A nanobody against an antibiotic biosynthesis monooxygenase

Picture a tryptophan on a protein surface, its broad aromatic face set among lysines and arginines. What should a binder bring to such a place? The protein is an antibiotic biosynthesis monooxygenase from Sphingobacteriaceae, and the binder is a nanobody. Both chains are numbered sequentially from their first residue.

Target sequence: MMIRLVKMEFEEDKVALFSSIFEKVKPMILKMDGCVDVNLHQDIKNSNIFFTISHWENEAALNVYRDSELFIKTWKKVKPLFKNKAEAWSLSS
Starting nanobody: DVQLVESGGGLVQPGGSLRLSCAASGDISYVYNWGWYRQAPGKQRELVATISPSGSIIYADSVKGRFTISRDNAKNTVYLQMNSLRPEDTAVYYCNADVETRYGIELDYWGQGTLVTVSS

Modelled complex:
Amino acid sequence: MMIRLVKMEFEEDKVALFSSIFEKVKPMILKMDGCVDVNLHQDIKNSNIFFTISHWENEAALNVYRDSELFIKTWKKVKPLFKNKAEAWSLSS
Amino acid sequence: DVQLVESGGGLVQPGGSLRLSCAASGDISYVYNWGWYRQAPGKQRELVATISPSGSIIYADSVKGRFTISRDNAKNTVYLQMNSLRPEDTAVYYCNADVETRYGIELDYWGQGTLVTVSS
Repeated sequence: MMIRLVKMEFEEDKVALFSSIFEKVKPMILKMDGCVDVNLHQDIKNSNIFFTISHWENEAALNVYRDSELFIKTWKKVKPLFKNKAEAWSLSS
Repeated sequence: DVQLVESGGGLVQPGGSLRLSCAASGDISYVYNWGWYRQAPGKQRELVATISPSGSIIYADSVKGRFTISRDNAKNTVYLQMNSLRPEDTAVYYCNADVETRYGIELDYWGQGTLVTVSS
């Protein structure tokens, strides 16, 4: 079991668009082999900052997802909405 | 940093072929995806093809069966073989590299683009 954490900071007028994108893709991510869960969390004080927290059976499962059409097309849609570069961590559980 | 330089664009008749090349230099060890994208006049940039270091390949539906992406690891070069070209393939073609640094910073790099014109 591993934890994938991704911090994203959006332009303020892009927050709603990002939320809509995530809502549509969450069920598709959950169908990926080895995906345990994926949830979106908004910073209480800085409403333009979000974290995704996901759990994967192992790093290989995460890597298959990151190679997928779902991920590549989604990430290319989301990156232009960022105010600052995204950051990611892969953590032991 | 990653530097990307495209070449191979030009004018070609419908039904013709072109091969695009993207020479990569710099620190490419953290690249997790290589890609070709295109932008036609007045349109948004769209995915054409991607290839990962593990060899996973994605094509846009509009180019499947006509275009082939490949990579030469020894030369650090990504290719796009474009066959059976159509006028709607006319666009500026961009090479792209997706990077996640050792510190988890997500970056992407783009070349300057190479123009492909398909016209009689």

The tryptophan is the target's Trp75. Around it on the helices lie the target's Arg66, Lys76 and Lys79, with the acids Asp67 and Glu69 and the greasy Ile72 close by; Arg4 and the stretch from Lys85 to Trp89 complete the site. The nanobody meets the basic residues mainly with acids in CDR3: Asp98 pairs with Lys76 and Lys79, while Glu100 and Glu106 pair with Arg4 and Arg66. Its CDR2 faces Asp67, Glu69 and Ile72. Every structure and every change in binding described here is a computer prediction; none has been measured.

Each trial alters the working design, the best one so far. What happens if CDR2 takes T50I while CDR3 takes E106Y and L107F?

Result: The trio is predicted to be strongly deleterious, and the working design stays as it is. Glu106 had paired with the target's Arg4 and Arg66 and packed on Trp75 and Ala86, while Leu107 packed on Lys85. The model finds no reliable placement for the new side chains. Losing the acid at 106 may contribute, but the three mutations cannot be separated.

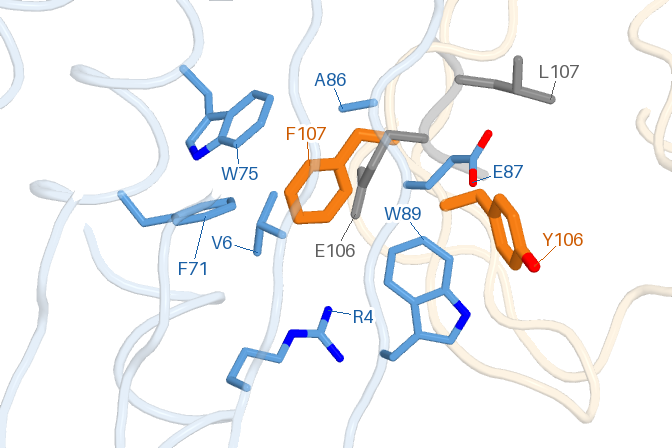
Close-up of E106Y and L107F, old side chains gray and new ones orange, with target residues including Arg4, Trp75 and Ala86 in blue. Here and below, any dashes link polar atoms that lie close in one sampled model; the text counts only contacts that most of the models share.

Would a larger aromatic in CDR2, I58W, work alongside D98S and L107I in CDR3?

Result: This combination falls far behind in the prediction and is dropped. Ile58 had packed on the target's Glu69 and Ile72; Trp58 keeps only Glu69. Ser98 merely brushes Lys79, where Asp98 had held two lysines, and Ile107 has only a slight contact with Lys85. The binder's Asp108 picks up a salt bridge to Lys79, evidently not enough to compensate. The uncharged serine is a plausible weak point, though not a proven one.

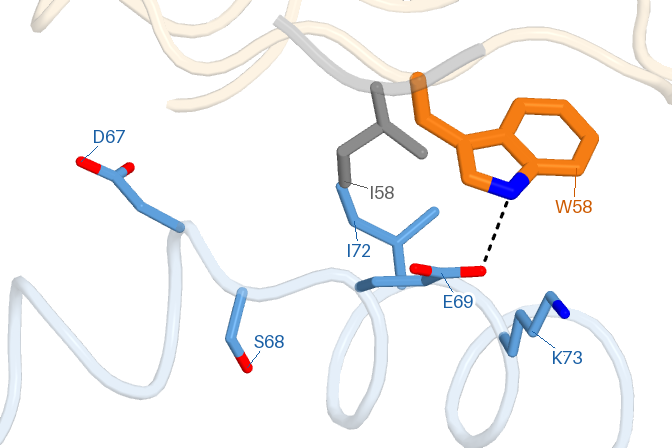
Close-up of I58W, with the target's Asp67, Glu69, Ile72 and Lys73 among the residues drawn.

Now a single mutation in CDR3: can E100W trade an acid for a large aromatic?

Result: E100W is predicted to be highly damaging, so Glu100 stays. That glutamate had formed salt bridges with the target's Arg4 and Arg66, and the tryptophan has no dependable modelled position. The likely reason is charge: tryptophan has none to offer two arginines.

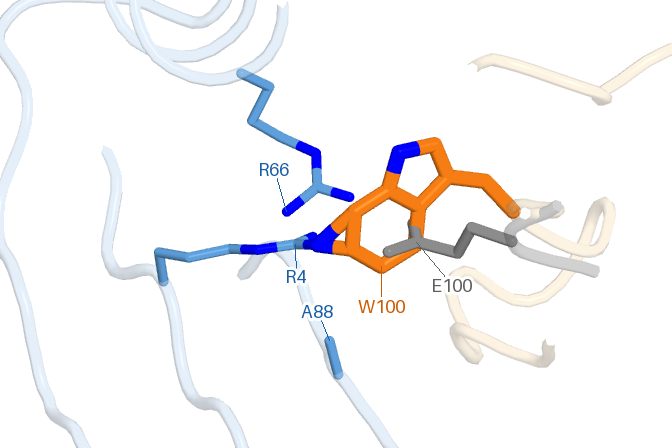
Close-up of E100W with the target's Arg4, Arg66 and Ala88.

What if the shape barely changes but the charge goes, as in D98N?

Result: Even this small mutation is predicted to be severely deleterious, and it is not kept. Asp98 had bridged the target's Lys76 and Lys79, whereas Asn98 cannot be placed with any certainty. Asparagine is close to aspartate in size, so the missing negative charge is the natural suspect.

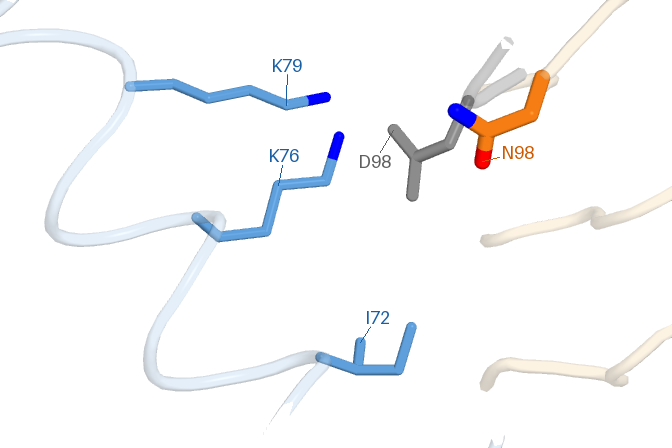
Close-up of D98N, the variant laid onto the earlier design's pose, with the target's Ile72, Lys76 and Lys79.

In CDR2, does S56A matter, when all it removes is a hydroxyl?

Result: S56A comes out ahead in the prediction, and the working design now carries Ala56. Serine packed on the target's Asp67, and alanine does the same. The contacts therefore do not explain the gain.

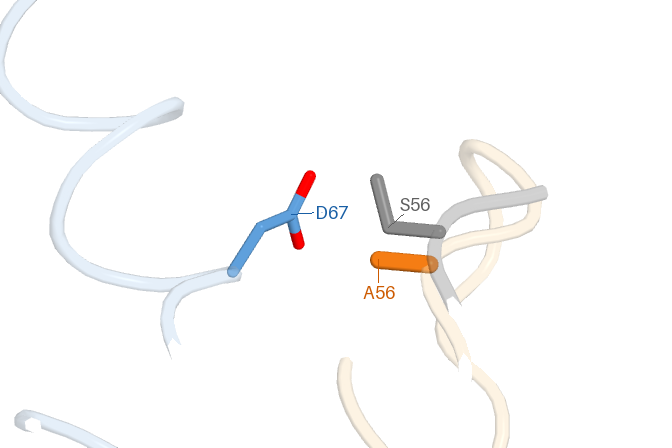
Close-up of S56A beside the target's Asp67.

Can polar and basic side chains do the work instead, with N33Q in CDR1 and E100Q and L107R in CDR3?

Result: The three together are predicted to be very damaging, and the working design is unchanged. The whole pose shifts. Arg107 does find a salt bridge with the target's Glu87, but Gln100 holds nothing steadily where Glu100 had held Arg4 and Arg66, and Gln33 only grazes Arg66 and Ile72. Loss of the acid at 100 probably costs more than the new pair returns, though the trial does not isolate it.

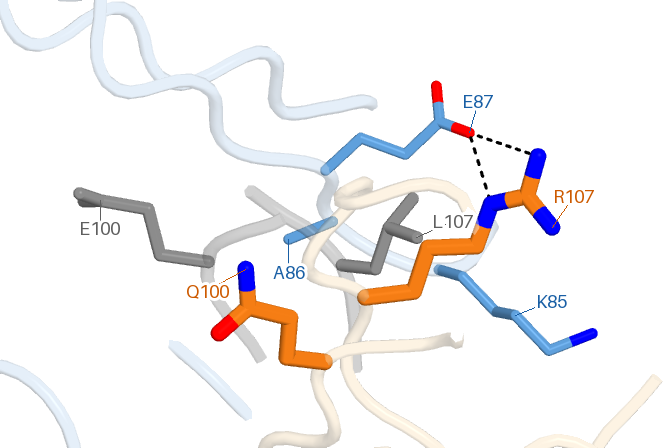
Close-up of L107R and E100Q, the old binder laid onto the new pose, with the target's Lys85, Ala86 and Glu87.

How does the site take A56E in CDR2 with I105L and L107Y in CDR3?

Result: It comes out far behind in the prediction, and none of the three is kept. Ala56 had packed on the target's Asp67, and Ile105 and Leu107 on Lys85; the model is unsure where any of the replacements go. Glu56 would set one negative charge near another, a possible cause among three.

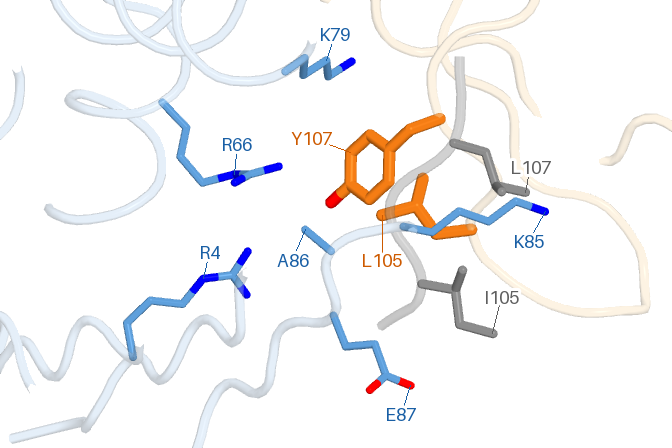
Close-up of L107Y and I105L, the variant laid onto the earlier design's pose, with target residues including Lys85, Ala86 and Glu87.

Glu106 touches both charged and greasy neighbors. Is E106L, alone, a fair exchange?

Result: By itself, E106L is predicted to be strongly deleterious, so Glu106 remains. Leu106 keeps its packing on the target's Trp75 and Ala86, adds Ala88, and retains the backbone hydrogen bonding to Ala86. It gives up the salt bridge with Arg66, and hydrogen bonds from the binder's Tyr32 to Trp75 and Ser52 to Asp67 vanish too. In this background, the extra greasy contact seems not to repay the lost charge and polar contacts.

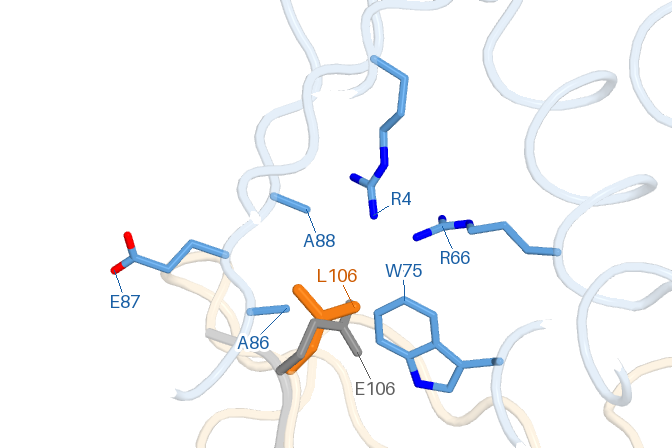
Close-up of E106L with target residues including Arg66, Trp75, Ala86 and Ala88.

Back at position 98, does D98Q, longer but still neutral, reach the lysines?

Result: D98Q is predicted to be severely damaging and is set aside. The salt bridges to the target's Lys76 and Lys79 have no trustworthy replacement in the model. As with asparagine, the absent charge is the simplest explanation.

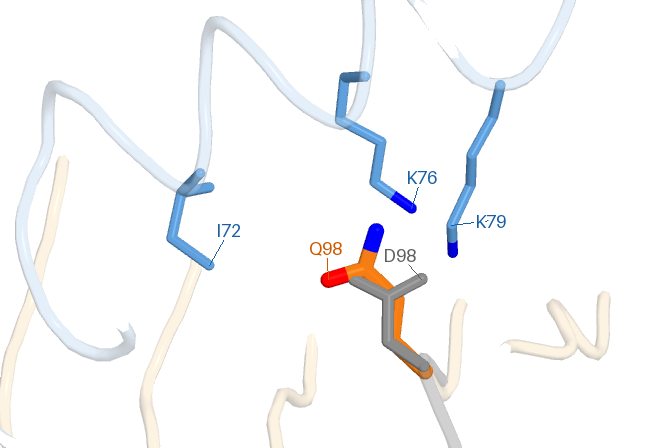
Close-up of D98Q, the variant laid onto the earlier design's pose, with the target's Ile72, Lys76 and Lys79.

What about more bulk all round: A56Y in CDR2, N96Q and E106W in CDR3?

Result: The prediction puts this set far behind, and the working design holds. Asn96 had hydrogen-bonded to the target's Lys76, and Glu106 had paired with Arg66; no new side chain settles into a credible position. Tryptophan at 106 brings no charge for Arg66, but the blame could lie with any of the three.

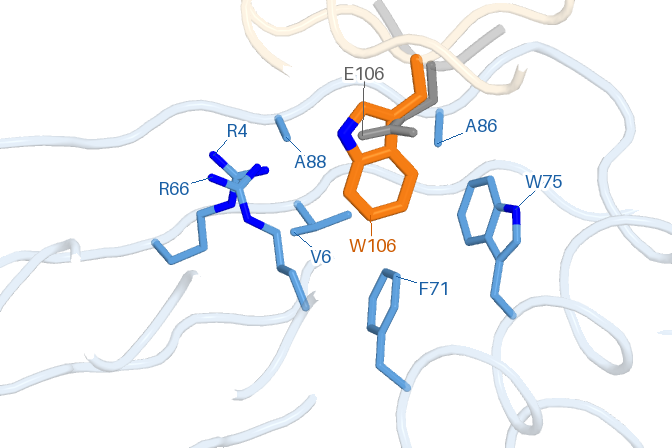
Close-up of E106W with target residues including Arg66, Trp75 and Ala86.

Could S52T in CDR2 go with D98R and E106F in CDR3?

Result: No part of this is carried forward, for the trio is predicted to be highly deleterious. Ser52 had hydrogen-bonded to the target's Asp67, Asp98 had paired with Lys76 and Lys79, and Glu106 with Arg66. The model offers no firm pose for the replacements. Arg98 would place positive charge against the target's lysines, a likely contributor.

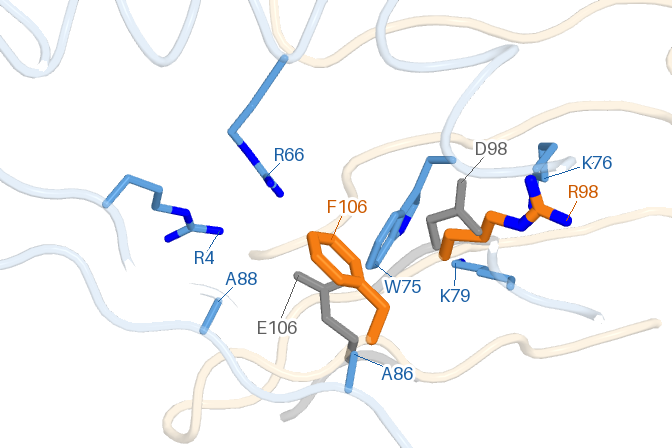
Close-up of E106F and D98R, the variant laid onto the earlier design's pose, with target residues including Arg66, Lys76 and Lys79.

Suppose CDR2 gains a positive charge through S54K, while CDR3 takes N96Q and I105H. Does that help?

Result: The combination is predicted to be very damaging and is rejected. Ser54 had hydrogen-bonded to the target's Asp67, Asn96 to Lys76, and Ile105 had packed on Lys85. Lysine should suit Asp67 by charge, so charge at 54 does not explain the result, and with no secure pose the contacts cannot either.

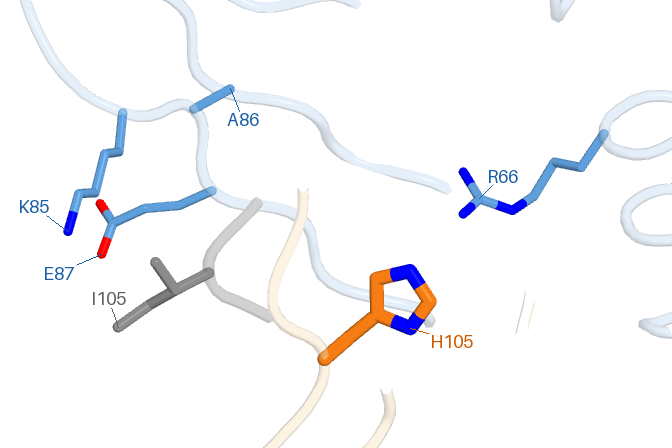
Close-up of I105H, the variant laid onto the earlier design's pose, with target residues including Lys85, Ala86 and Glu87.

Next come W34Y in CDR1 and, in CDR3, D98E and E100Q. One acid is lengthened, the other neutralized: what follows?

Result: The trio lands far behind in the prediction, leaving the working design alone. Trp34 had no steady contact with the target, while Asp98 and Glu100 held the lysines and arginines. None of the new side chains is placed reliably. Glu98 keeps its charge and Gln100 does not, so E100Q is the likelier culprit, though unproven.

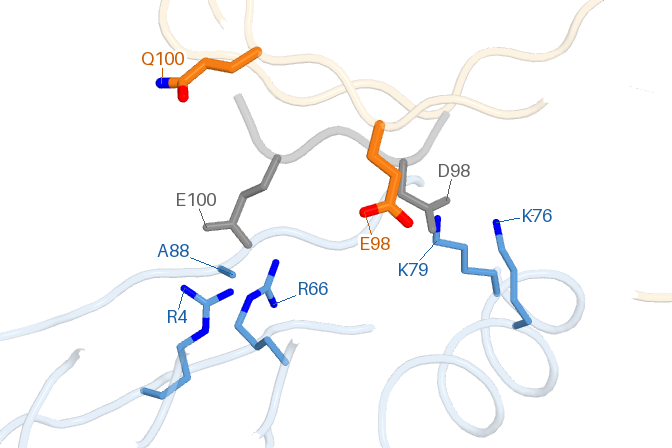
Close-up of E100Q and D98E, the variant laid onto the earlier design's pose, with target residues including Arg4, Arg66, Lys76 and Lys79.

E106L returns, now accompanied by N33R in CDR1 and S54R in CDR2. Does the company matter?

Result: Together these mutations are predicted to be advantageous, and all three join the working design. The side chain of Arg33 hydrogen-bonds to the backbone of the target's Arg66 and packs on Phe71 and Ile72. Arg54 forms a salt bridge with Asp67 and packs on Asn63. Leu106 again loses the Arg66 salt bridge while packing on Trp75, Ala86 and Ala88. Since E106L alone did badly, the new arginines, one or both, probably make the difference.

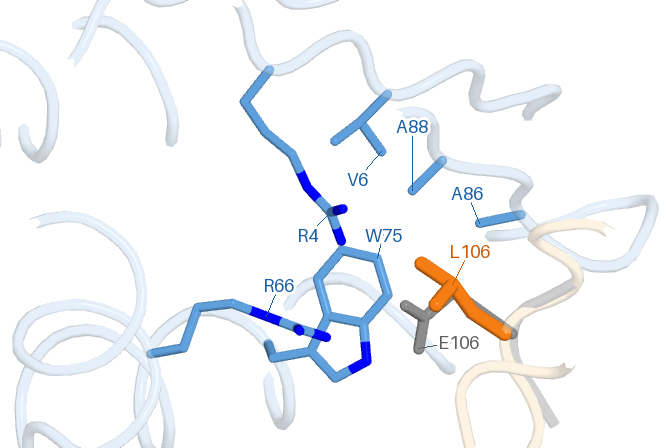
Close-up of E106L with target residues including Arg66, Trp75, Ala86 and Ala88.

In CDR2, can I58F make better use of the greasy spot?

Result: I58F is predicted to be neutral, so the working design keeps Ile58. Isoleucine now has only loose contact with the target's Asp67, Glu69 and Ile72, whereas phenylalanine packs on Glu69, Ile72 and Lys73. A backbone hydrogen bond from the binder's Arg45 to Lys76 disappears, which may offset the better packing.

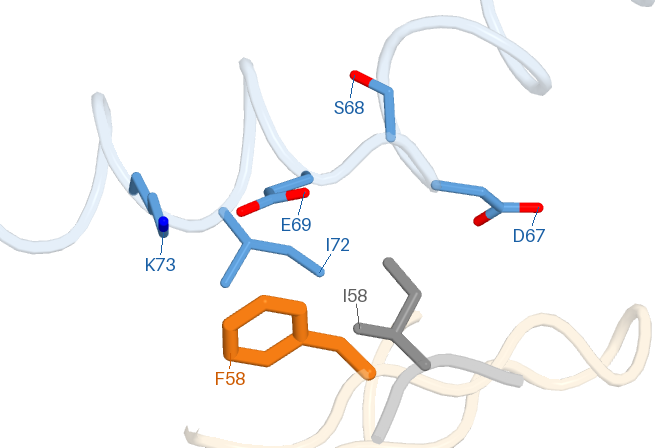
Close-up of I58F with target residues including Glu69, Ile72 and Lys73.

Gly104 in CDR3 has no side chain at all. Does G104Y put the space to use?

Result: G104Y is predicted to be severely deleterious, and glycine stays. Yet the backbone hydrogen bonding to the target's Ala88 survives, and the tyrosine packs on Ala88 and Trp89. The contacts alone do not account for the loss; the sheer size of the new side chain is one possible reason.

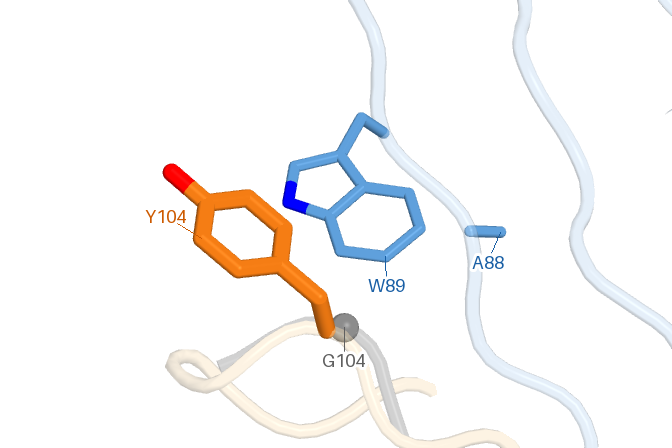
Close-up of G104Y with the target's Ala88 and Trp89.

I58F comes back with two CDR3 mutations, D98E and R102S. Is the group worth more than I58F alone?

Result: This time the group is predicted to be beneficial, and the working design adopts all three. Phe58 packs on the target's Glu69, Ile72 and Lys73, and Glu98 preserves the salt bridge with Lys79. Position 102 has no steady contact before or after. The binder's Tyr32 regains its hydrogen bond to Trp75. As I58F alone was neutral, the gain probably depends on one or both of its partners, but which is unresolved.

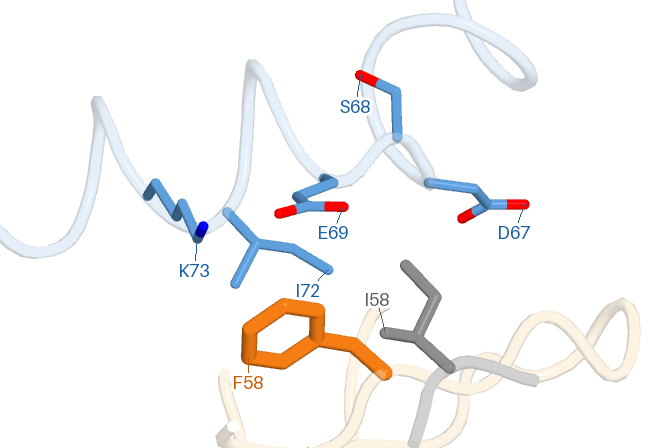
Close-up of I58F, in the trial with D98E and R102S, with target residues including Glu69, Ile72 and Lys73.

What do G104L, L107A and D108L do at the end of CDR3?

Result: They are predicted to be highly damaging together, and the working design does not change. Gly104 had its backbone hydrogen bonding to the target's Ala88, Leu107 its packing on Lys85, and Asp108 its salt bridge with Lys79. The altered loop has no convincing pose. D108L removes a charge that faced a lysine, one likely cost among several.

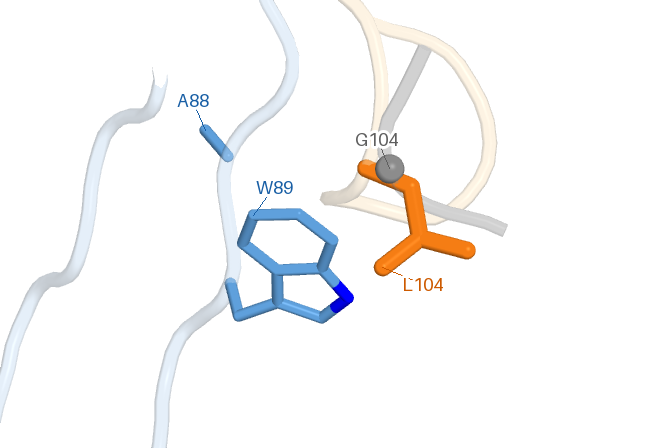
Close-up of G104L with the target's Ala88 and Trp89.

And if CDR2 exchanges its arginine for an aromatic, R54Y?

Result: R54Y comes out far behind in the prediction, and Arg54 stays. Arginine had packed on the target's Asn63 and paired with Asp67; tyrosine makes only passing contact with Asp67, and the Tyr32 hydrogen bond to Trp75 goes as well. Tyrosine carries no positive charge to answer the aspartate, which probably explains much of the loss.

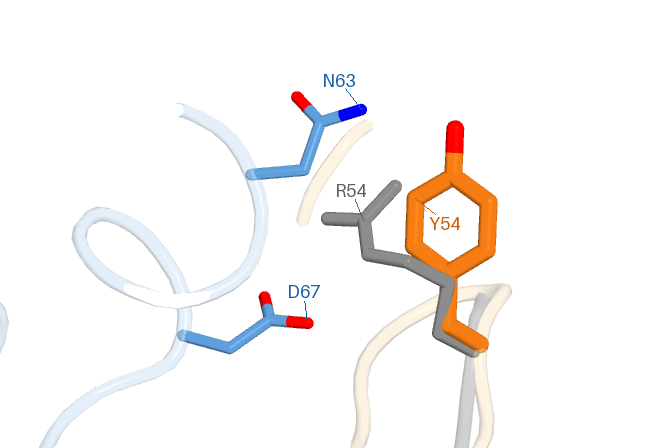
Close-up of R54Y with the target's Asn63 and Asp67.

The overall best is therefore the design that emerged from the trial of I58F, D98E and R102S. It also carries S56A, N33R, S54R and E106L, and its predicted binding is far better than the starting nanobody's.

Final nanobody: DVQLVESGGGLVQPGGSLRLSCAASGDISYVYRWGWYRQAPGKQRELVATISPRGAIFYADSVKGRFTISRDNAKNTVYLQMNSLRPEDTAVYYCNAEVETSYGILLDYWGQGTLVTVSS

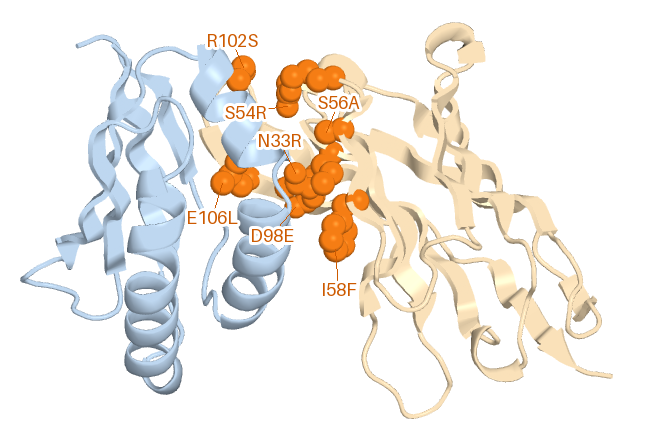
The whole final complex, target pale blue and binder pale orange, with the side chains that differ from the start shown as orange spheres.

What, then, does this target want from a binder? The predictions favor charges that answer its own. Position 98 needs an acid for Lys79: neutral Asn and Gln each fail alone, and Glu is accepted in the final design. Position 100 is best left as Glu, facing Arg4 and Arg66. Position 54 favors Arg, opposite Asp67. Arg33 adds a hydrogen bond and packing, though its own share of the gain is untested. Leu106 suits the surface around Trp75 only in the company it was given; alone, in the earlier background, it was costly.

Small residues also have their place. Ala56 is favored over Ser, and Gly104 should stay bare, since Tyr there is costly even while making contacts. Phe58 packs well but brings no predicted gain by itself. Leu107 and Asp108 are prudent to keep, although their replacements were tried only in groups. Above all, the predictions advise against neutralizing the acids that face the target's lysines and arginines, and against assuming that more contact means better binding.